The site on the ACAD9/ACADV-like C-terminal domain-containing protein from a Verrucomicrobiota bacterium posed a problem of mixed chemistry. Its largely helical surface set nonpolar side chains beside amides and charged groups, so a binder had to cover the former without depriving the latter of hydrogen-bond partners. All structures and effects reported here came from computational prediction, and none was measured.

Target sequence: MPVQGDQLRGHARQLGHLIRRFNFAVNRALITYREPILDMQLVQERIANAAMDLFASTCVLSRLDGEIQFARRNGDAAAPDHSAANLFLRQSFRRIRGFLAGLTNNDDKSVLATADSCLVEPHS

Starting minibinder, 78 residues: SFRSLFKLLLSYSRSGGISPEILLRIFALFPEVVYRNPHKAPEVMKAFEEFLREAKEKNLTSEEVIKKLKKLVKKFLS

Folding the sequences together gives this model.
Amino acid sequence: MPVQGDQLRGHARQLGHLIRRFNFAVNRALITYREPILDMQLVQERIANAAMDLFASTCVLSRLDGEIQFARRNGDAAAPDHSAANLFLRQSFRRIRGFLAGLTNNDDKSVLATADSCLVEPHS
Amino acid sequence: SFRSLFKLLLSYSRSGGISPEILLRIFALFPEVVYRNPHKAPEVMKAFEEFLREAKEKNLTSEEVIKKLKKLVKKFLS
């Protein structure tokens, strides 16, 4: 992803790395689970959530770069506020790493078994 | 949203038309397309949303879903 703002290049490189990891992790999950992946809703949700965060992060970074260039062209002395975007990107990248790590290394069988036990047991 | 599209694609694979491997590999390309051409991100999102709407409304077959998804990815790849 080309960005004109120097301060954004680190984020752009990290995002590119996460996109490559996403492609590898999805392929690894397909090899690991094969056709049963169609019934594995928790794995499916992690893939979808990672894709959504990747798209959102790309859009945030692109919009911020455009805002920096617009302010620069119009001679604005004040730098755009990066703090909210930087926080969002850090949190988004952390979420993406968690989703991808959880595709093949997770506790889904235990979570589903525990939930079934809770649903059958009467309370009060 | 991409969550809805992803689940729809998997349900079409379940109906027997194509392996989930092909669908997931095609789906996994869309973040890379946006990353390479971020100015097209609104167009990619709009195309996905229109595709989802059409697939739900018309109850598209697995072959139709795959054909349309390949066209979407190809349209935005450079």

Each round changed the parent sequence, meaning the best design up to that point, and was judged against it.

The first round made P38M in a binder loop, where Pro38 rested against target Met1. Much tighter binding to the target was computed for this change. Met38 packed against target Thr58 and Ser62 and formed a backbone hydrogen bond to Ser62, while binder Ala28 gained one to target Asn23. The longer, more flexible residue probably reached a surface that proline could not. P38M was carried forward.

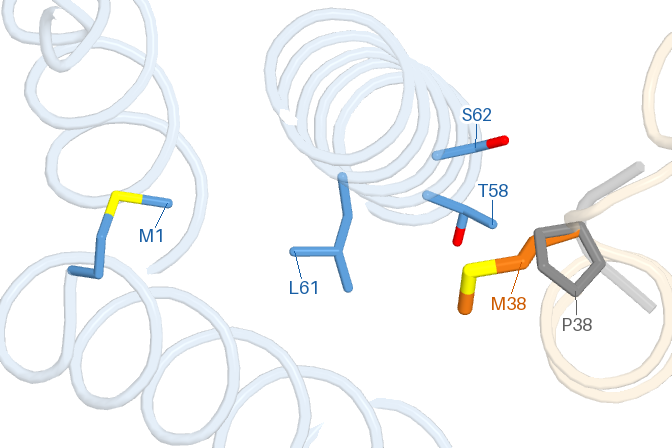
P38M, with the old side chain in gray, the new one in orange, and target Met1, Thr58, Leu61 and Ser62 in blue. Only one of the repeated predictions is pictured each time, with dashes for its possible hydrogen bonds; the discussion ignores those that don't recur across predictions.

P31V altered the binder's second helix, where Pro31 lay against target Ile19, Phe22 and Leu54. As a result, predicted affinity fell sharply. Val31 retained Ile19 and Leu54 but traded Phe22 for Ala51, and the salt bridge from binder Arg3 to target Glu45 disappeared. The compact proline ring may have fitted this nonpolar patch better than a branched side chain. Pro31 was kept.

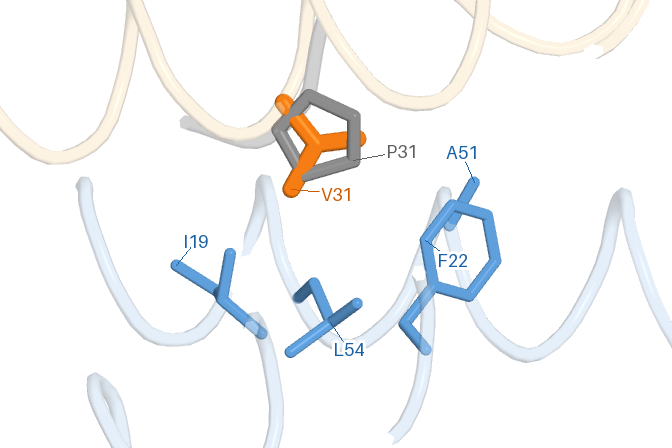
P31V beside target Ile19, Phe22, Ala51 and Leu54.

F6V replaced a first-helix phenylalanine that contacted target Gln44, Ile47 and Ala48. With this change, modelled binding weakened greatly. Val6 reached only Ala48, and binder Arg3 lost its salt bridge. Valine was apparently too small to span the surface covered by the ring, and the parent sequence stood.

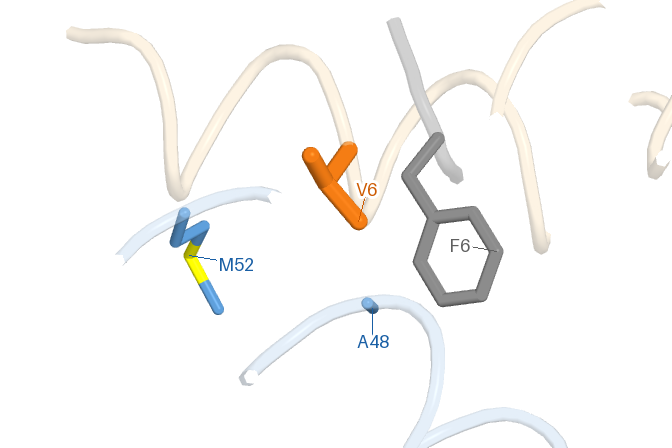
F6V near target Ala48 and Met52, with the old binder laid onto the new pose.

P20H changed a second-helix proline that sat against target Glu35 and Leu38. Weaker binding was computed for the variant. His20 preserved both contacts, added target Arg34 and hydrogen-bonded to the Glu35 backbone. These added contacts did not explain the decline. Pro20 remained.

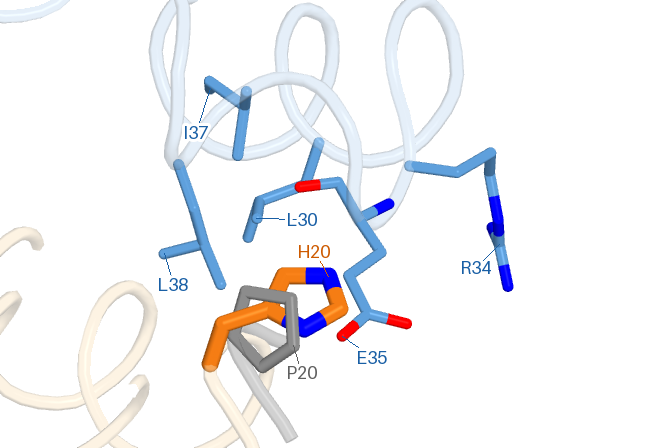
P20H with target Leu30, Arg34, Glu35, Ile37 and Leu38.

Y35V came at the other end of that helix, where Tyr35 covered target Leu15, Gly16 and Ile19 and hydrogen-bonded to the backbone of Ala12. Predicted affinity decreased steeply as a result. The variant could not be placed reliably on the target, so its contacts were uncertain. Valine lacks both the ring and the hydroxyl, and either loss could have mattered. The change was discarded.

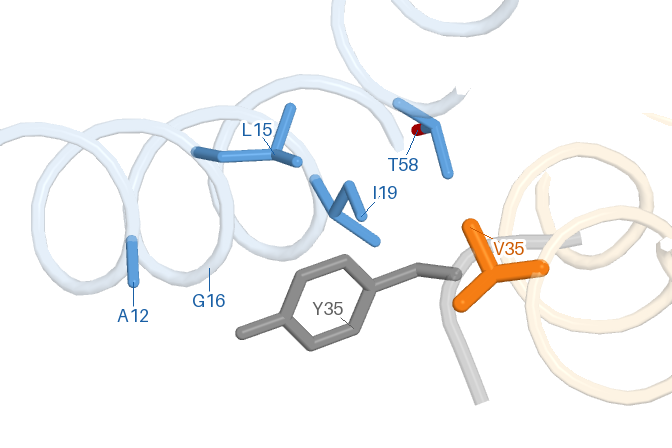
Y35V with target Ala12, Leu15, Gly16, Ile19 and Thr58.

S13N enlarged a first-helix serine that touched target Leu38. With asparagine there, binding was predicted to weaken markedly. Asn13 still met Leu38, but binder Ala28 lost its backbone hydrogen bond to target Asn23. The larger amide might have nudged the binder out of position, although the local contacts offered no clear cause. Ser13 stayed.

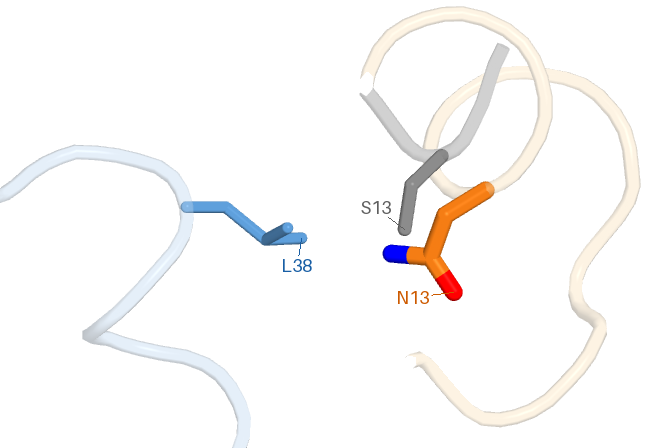
S13N next to target Leu38.

M38Y returned to the binder loop, where Met38 engaged target Thr58 and Ser62. The computed result was much weaker binding. Tyr38 lay against Ser62 but lost the Thr58 contact and the backbone hydrogen bond. Taken with the first round, this suggested that a flexible chain suited the spot better than either a constrained proline or a bulky aromatic ring. Met38 was retained.

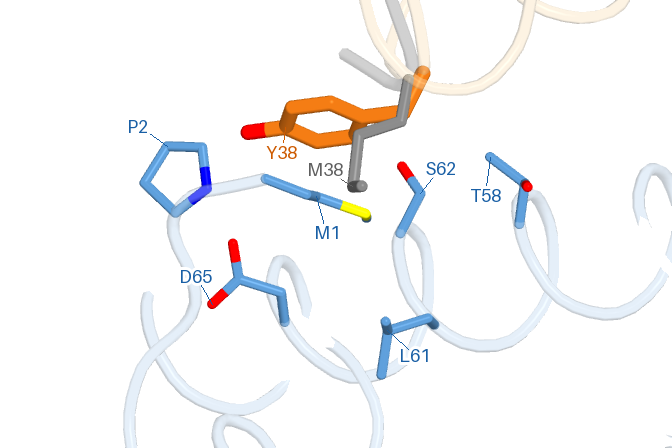
M38Y among target Met1, Pro2, Thr58, Leu61, Ser62 and Asp65.

H39A trimmed the neighboring loop residue, a histidine that only grazed target Ser62. As a result of the change, expected affinity dropped substantially. Ala39 made no consistent contact with the target, and binder Tyr35 lost its hydrogen bond to target Ala12. Direct contact hardly accounted for so large an effect, so His39 may have helped to shape the loop and the adjoining helix end. It was left in place.

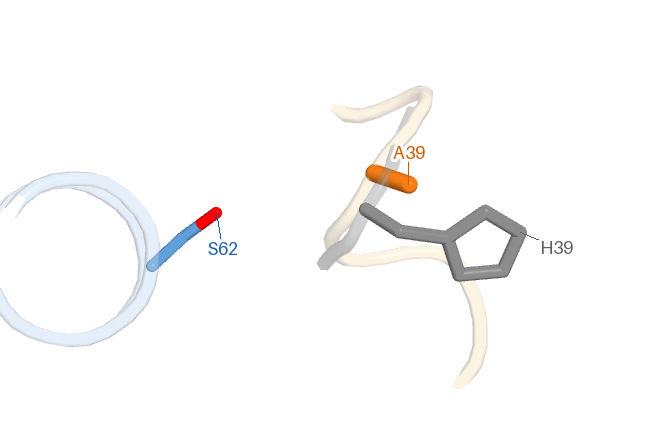
H39A near target Ser62.

L24A shortened a second-helix leucine that packed against target Leu30 and Ile37. With L24A, modelled binding became far weaker. Ala24 touched Leu30 alone, and binder Pro20, Arg25 and Phe27 each lost a target contact. The bulk of leucine probably filled this nonpolar space and helped seat the surrounding helix. The parent sequence was unchanged.

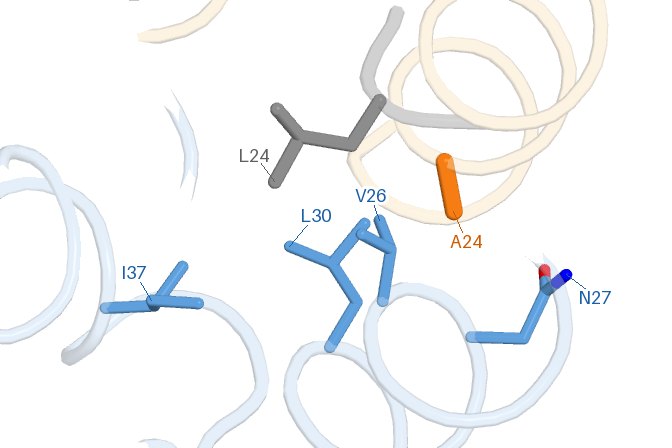
L24A with target Val26, Asn27, Leu30 and Ile37.

F6I exchanged the binder ring that spanned target Gln44, Ile47 and Ala48 for isoleucine. The prediction for this change was weaker binding. Ile6 merely brushed target Ala48 and Met52, and new contacts from binder Phe30 and Pro31 to target Phe55 did not compensate. The penalty was smaller than with valine, but nonpolar character alone seemed insufficient without the reach of the ring. Phe6 was kept.

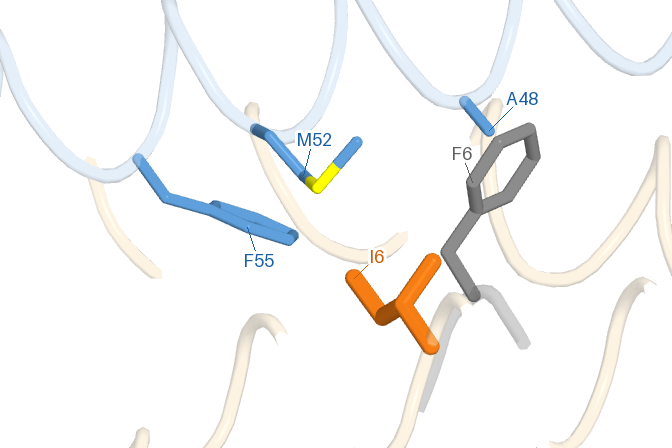
F6I near target Ala48, Met52 and Phe55, with the old binder superimposed on the new pose.

F6R put a long, charged side chain at the same position, again replacing the ring on target Gln44, Ile47 and Ala48. Predicted affinity decreased as a result. The binder shifted, with Arg6 hydrogen-bonding to target Asn49 and lying against Met52, while binder Arg3 lost its links to target Glu45 and Asn49. The new arginine appeared to take over a partner of Arg3 while abandoning the patch that phenylalanine had covered. It was not adopted.

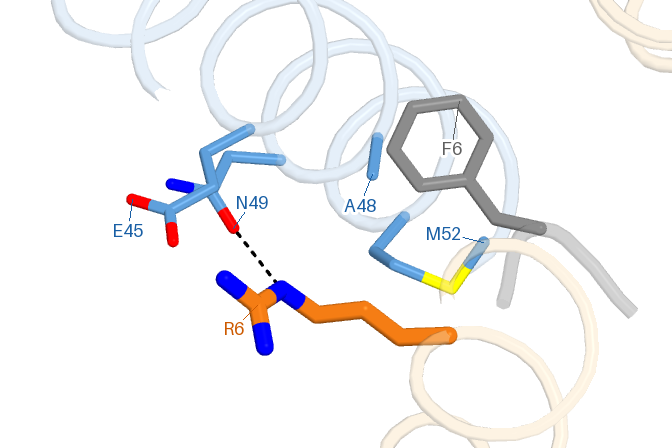
F6R near target Glu45, Ala48, Asn49 and Met52, with the old binder overlaid on the new pose.

R3K changed that first-helix Arg3, which formed a salt bridge with target Glu45, hydrogen-bonded to Asn49 and lay across Ala48 and Met52. With lysine, computed binding weakened. Lys3 maintained both polar interactions and the Ala48 contact but no longer reached Met52. Charge was therefore probably only part of the contribution, with the broad guanidinium group also supplying packing surface. Arg3 remained.

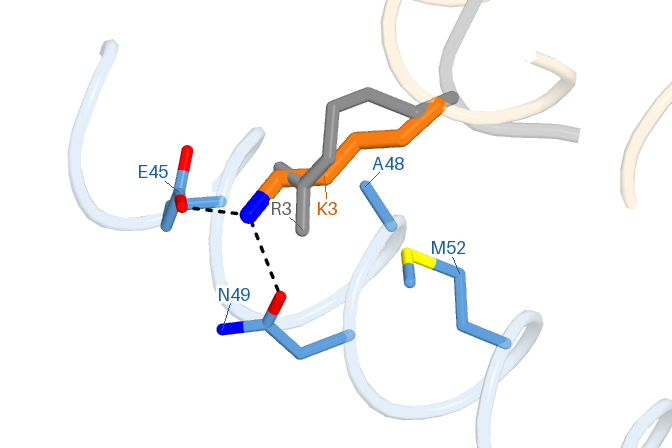
R3K beside target Glu45, Ala48, Asn49 and Met52.

A28D altered the middle of the second helix, where Ala28 sat against target Asn23 and Val26 and made a backbone hydrogen bond to Asn23. Far weaker binding was computed for A28D, and no dependable arrangement of the complex emerged. A carboxylate in this close-packed position would plausibly be both crowded and stripped of water. Ala28 was retained.

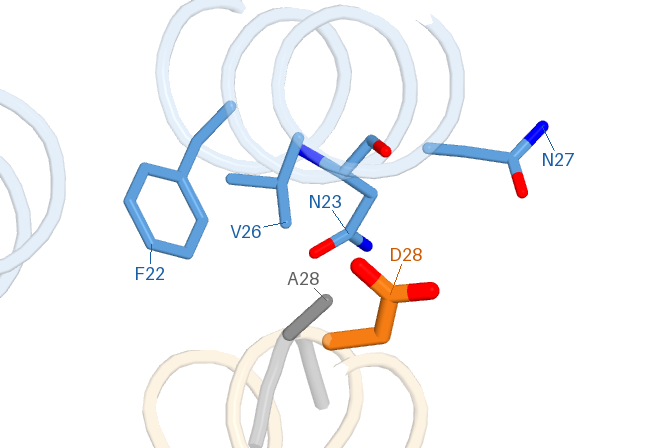
A28D with target Phe22, Asn23, Val26 and Asn27.

K7Y replaced a first-helix lysine that formed a salt bridge with target Glu45. As a result, predicted affinity increased. Tyr7 hydrogen-bonded to Glu45 and packed against target Gln44, and binder Arg14 gained a salt bridge to target Asp39. Because binder Arg3 already paired with Glu45, another positive charge may have been worth less than a ring offering both packing and a hydrogen bond. K7Y joined P38M in the parent sequence.

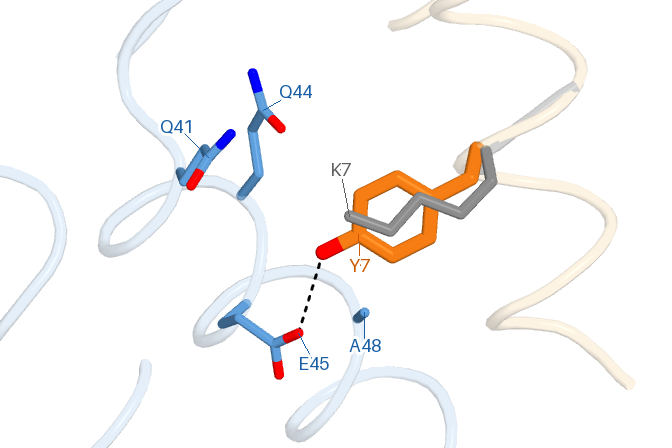
K7Y with target Gln41, Gln44, Glu45 and Ala48.

P31V was then made in this new parent sequence, in which Pro31 still contacted target Ile19, Phe22 and Leu54. With the change, modelled binding weakened severely, and this time the binder's placement was too uncertain to assign contacts. The similar outcome in both backgrounds supported a preference for the shape of proline, or for its influence on the helix backbone. Pro31 stayed.

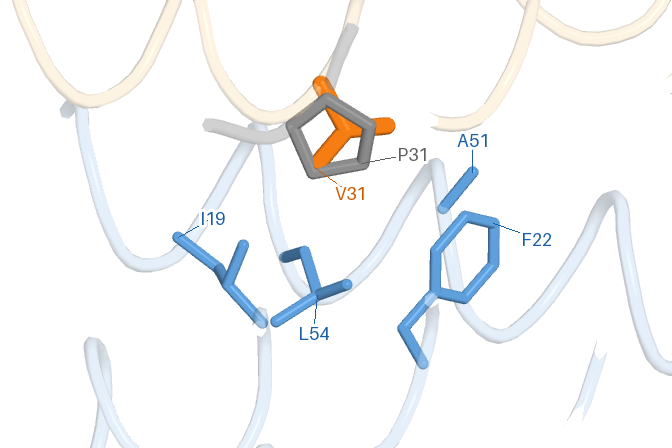
P31V in the Tyr7 background, with target Ile19, Phe22, Ala51 and Leu54.

M45E introduced an acid into the binder's third helix, where Met45 leaned on target Phe55. Essentially unaltered binding was computed. The new glutamate still touched Phe55, although binder Phe2 lost contact with target Ala51 and binder Tyr7 with target Gln44. Its methylene groups may have provided similar packing while the charge stayed in water. The change was not carried forward.

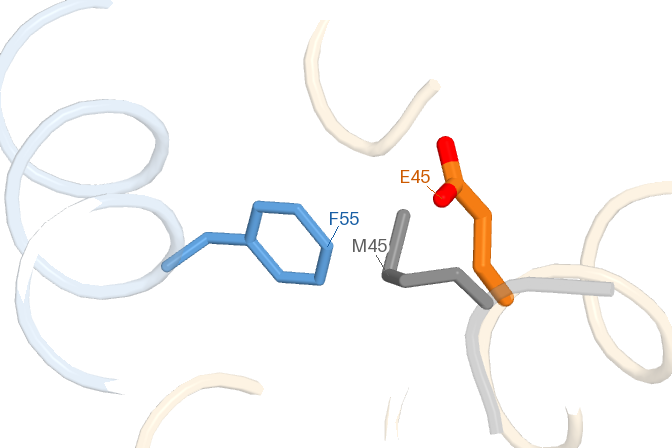
M45E next to target Phe55.

E21Q removed the charge from a second-helix glutamate that formed a salt bridge with target Arg34. Predicted affinity held at about the same level. Gln21 gave up the bridge and only skimmed target Leu30. The ion pair probably contributed little net energy, as is common where water competes for both charges. The parent sequence kept Glu21.

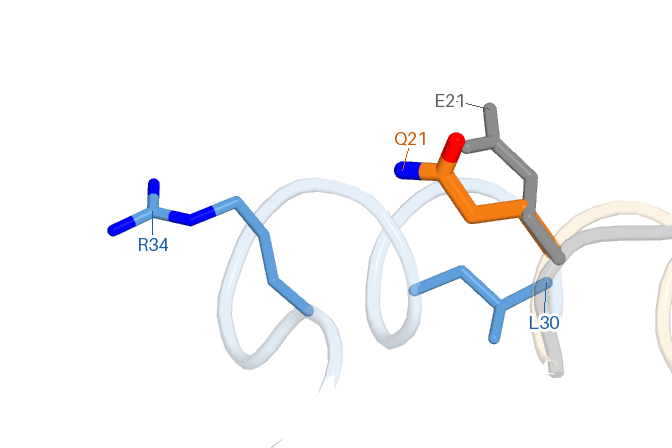
E21Q near target Leu30 and Arg34.

F27Y added a hydroxyl to a second-helix ring that nestled against target Phe22, Ile47 and Ala51. With tyrosine, binding was expected to weaken greatly. Tyr27 held on to Ile47 only, and binder Ser1, Phe2 and Tyr7 also lost contacts. This nonpolar pocket likely offered the hydroxyl neither room nor a hydrogen-bond partner. Phe27 was kept.

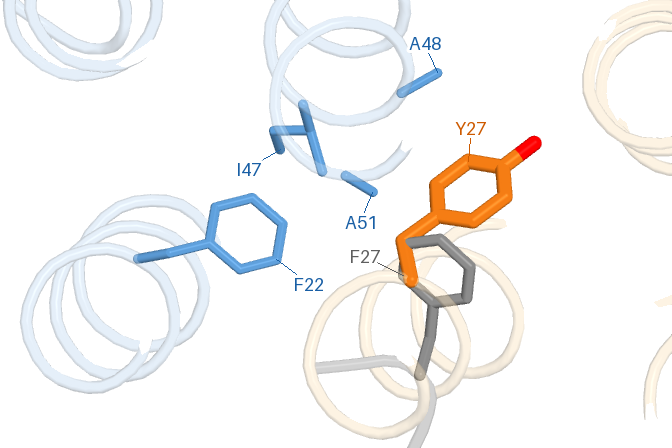
F27Y among target Phe22, Ile47, Ala48 and Ala51.

F2P changed the start of the first helix, where Phe2 lay on target Ala51 and Phe55. Tighter binding was computed for this change. The proline kept both contacts and added target Met52, while the salt bridge from binder Arg14 to target Asp39 was lost. Proline is well tolerated at the beginning of a helix, and it may have steadied that end while fitting closely against the target. F2P was carried forward.

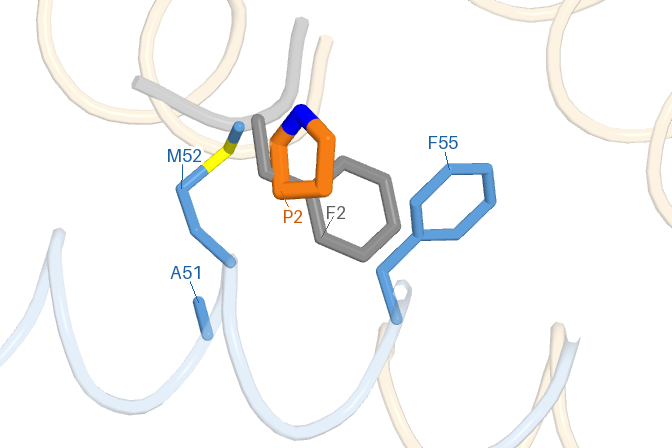
F2P beside target Ala51, Met52 and Phe55.

The best design overall was F2P/K7Y/P38M. It was predicted to bind far more tightly than the starting design, and its interface was modelled with confidence.

Final sequence: SPRSLFYLLLSYSRSGGISPEILLRIFALFPEVVYRNMHKAPEVMKAFEEFLREAKEKNLTSEEVIKKLKKLVKKFLS

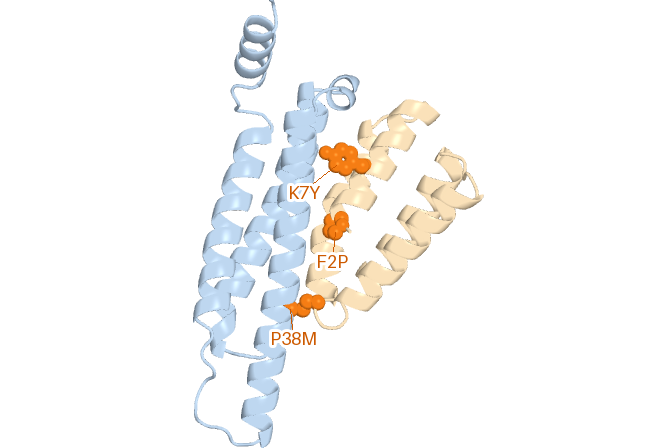
The whole final complex, with the target in pale blue, the binder in pale orange and the F2P/K7Y/P38M side chains as orange spheres.

Taken together, the predictions favored a closely fitted nonpolar center. On the binder, this meant phenylalanine at positions 6 and 27 around target Ile47, leucine at 24 against target Leu30, a small alanine at 28 against target Asn23 and Val26, and proline at 31 among target Ile19, Phe22 and Leu54. Around that center they favored proline at 2 and 20, tyrosine at 35 reaching the backbone of target Ala12, and a flexible methionine at 38 on target Thr58 and Ser62. Near target Glu45, the preferred binder residues, Arg3 and Tyr7, combined polar bonding with packing. Binder Ser13 and His39 were also preferred to the replacements tried, for less evident reasons.

The predictions disfavored shrinking the large side chains at binder positions 6, 24 and 35, and placing a hydroxyl on the ring at 27, an acid at 28, valine at 31 or tyrosine at 38. Positions 21 and 45 tolerated the changes tested. Outlying salt bridges were a poor guide to predicted affinity, which appeared to depend more on the size and shape of the side chains pressed against the target.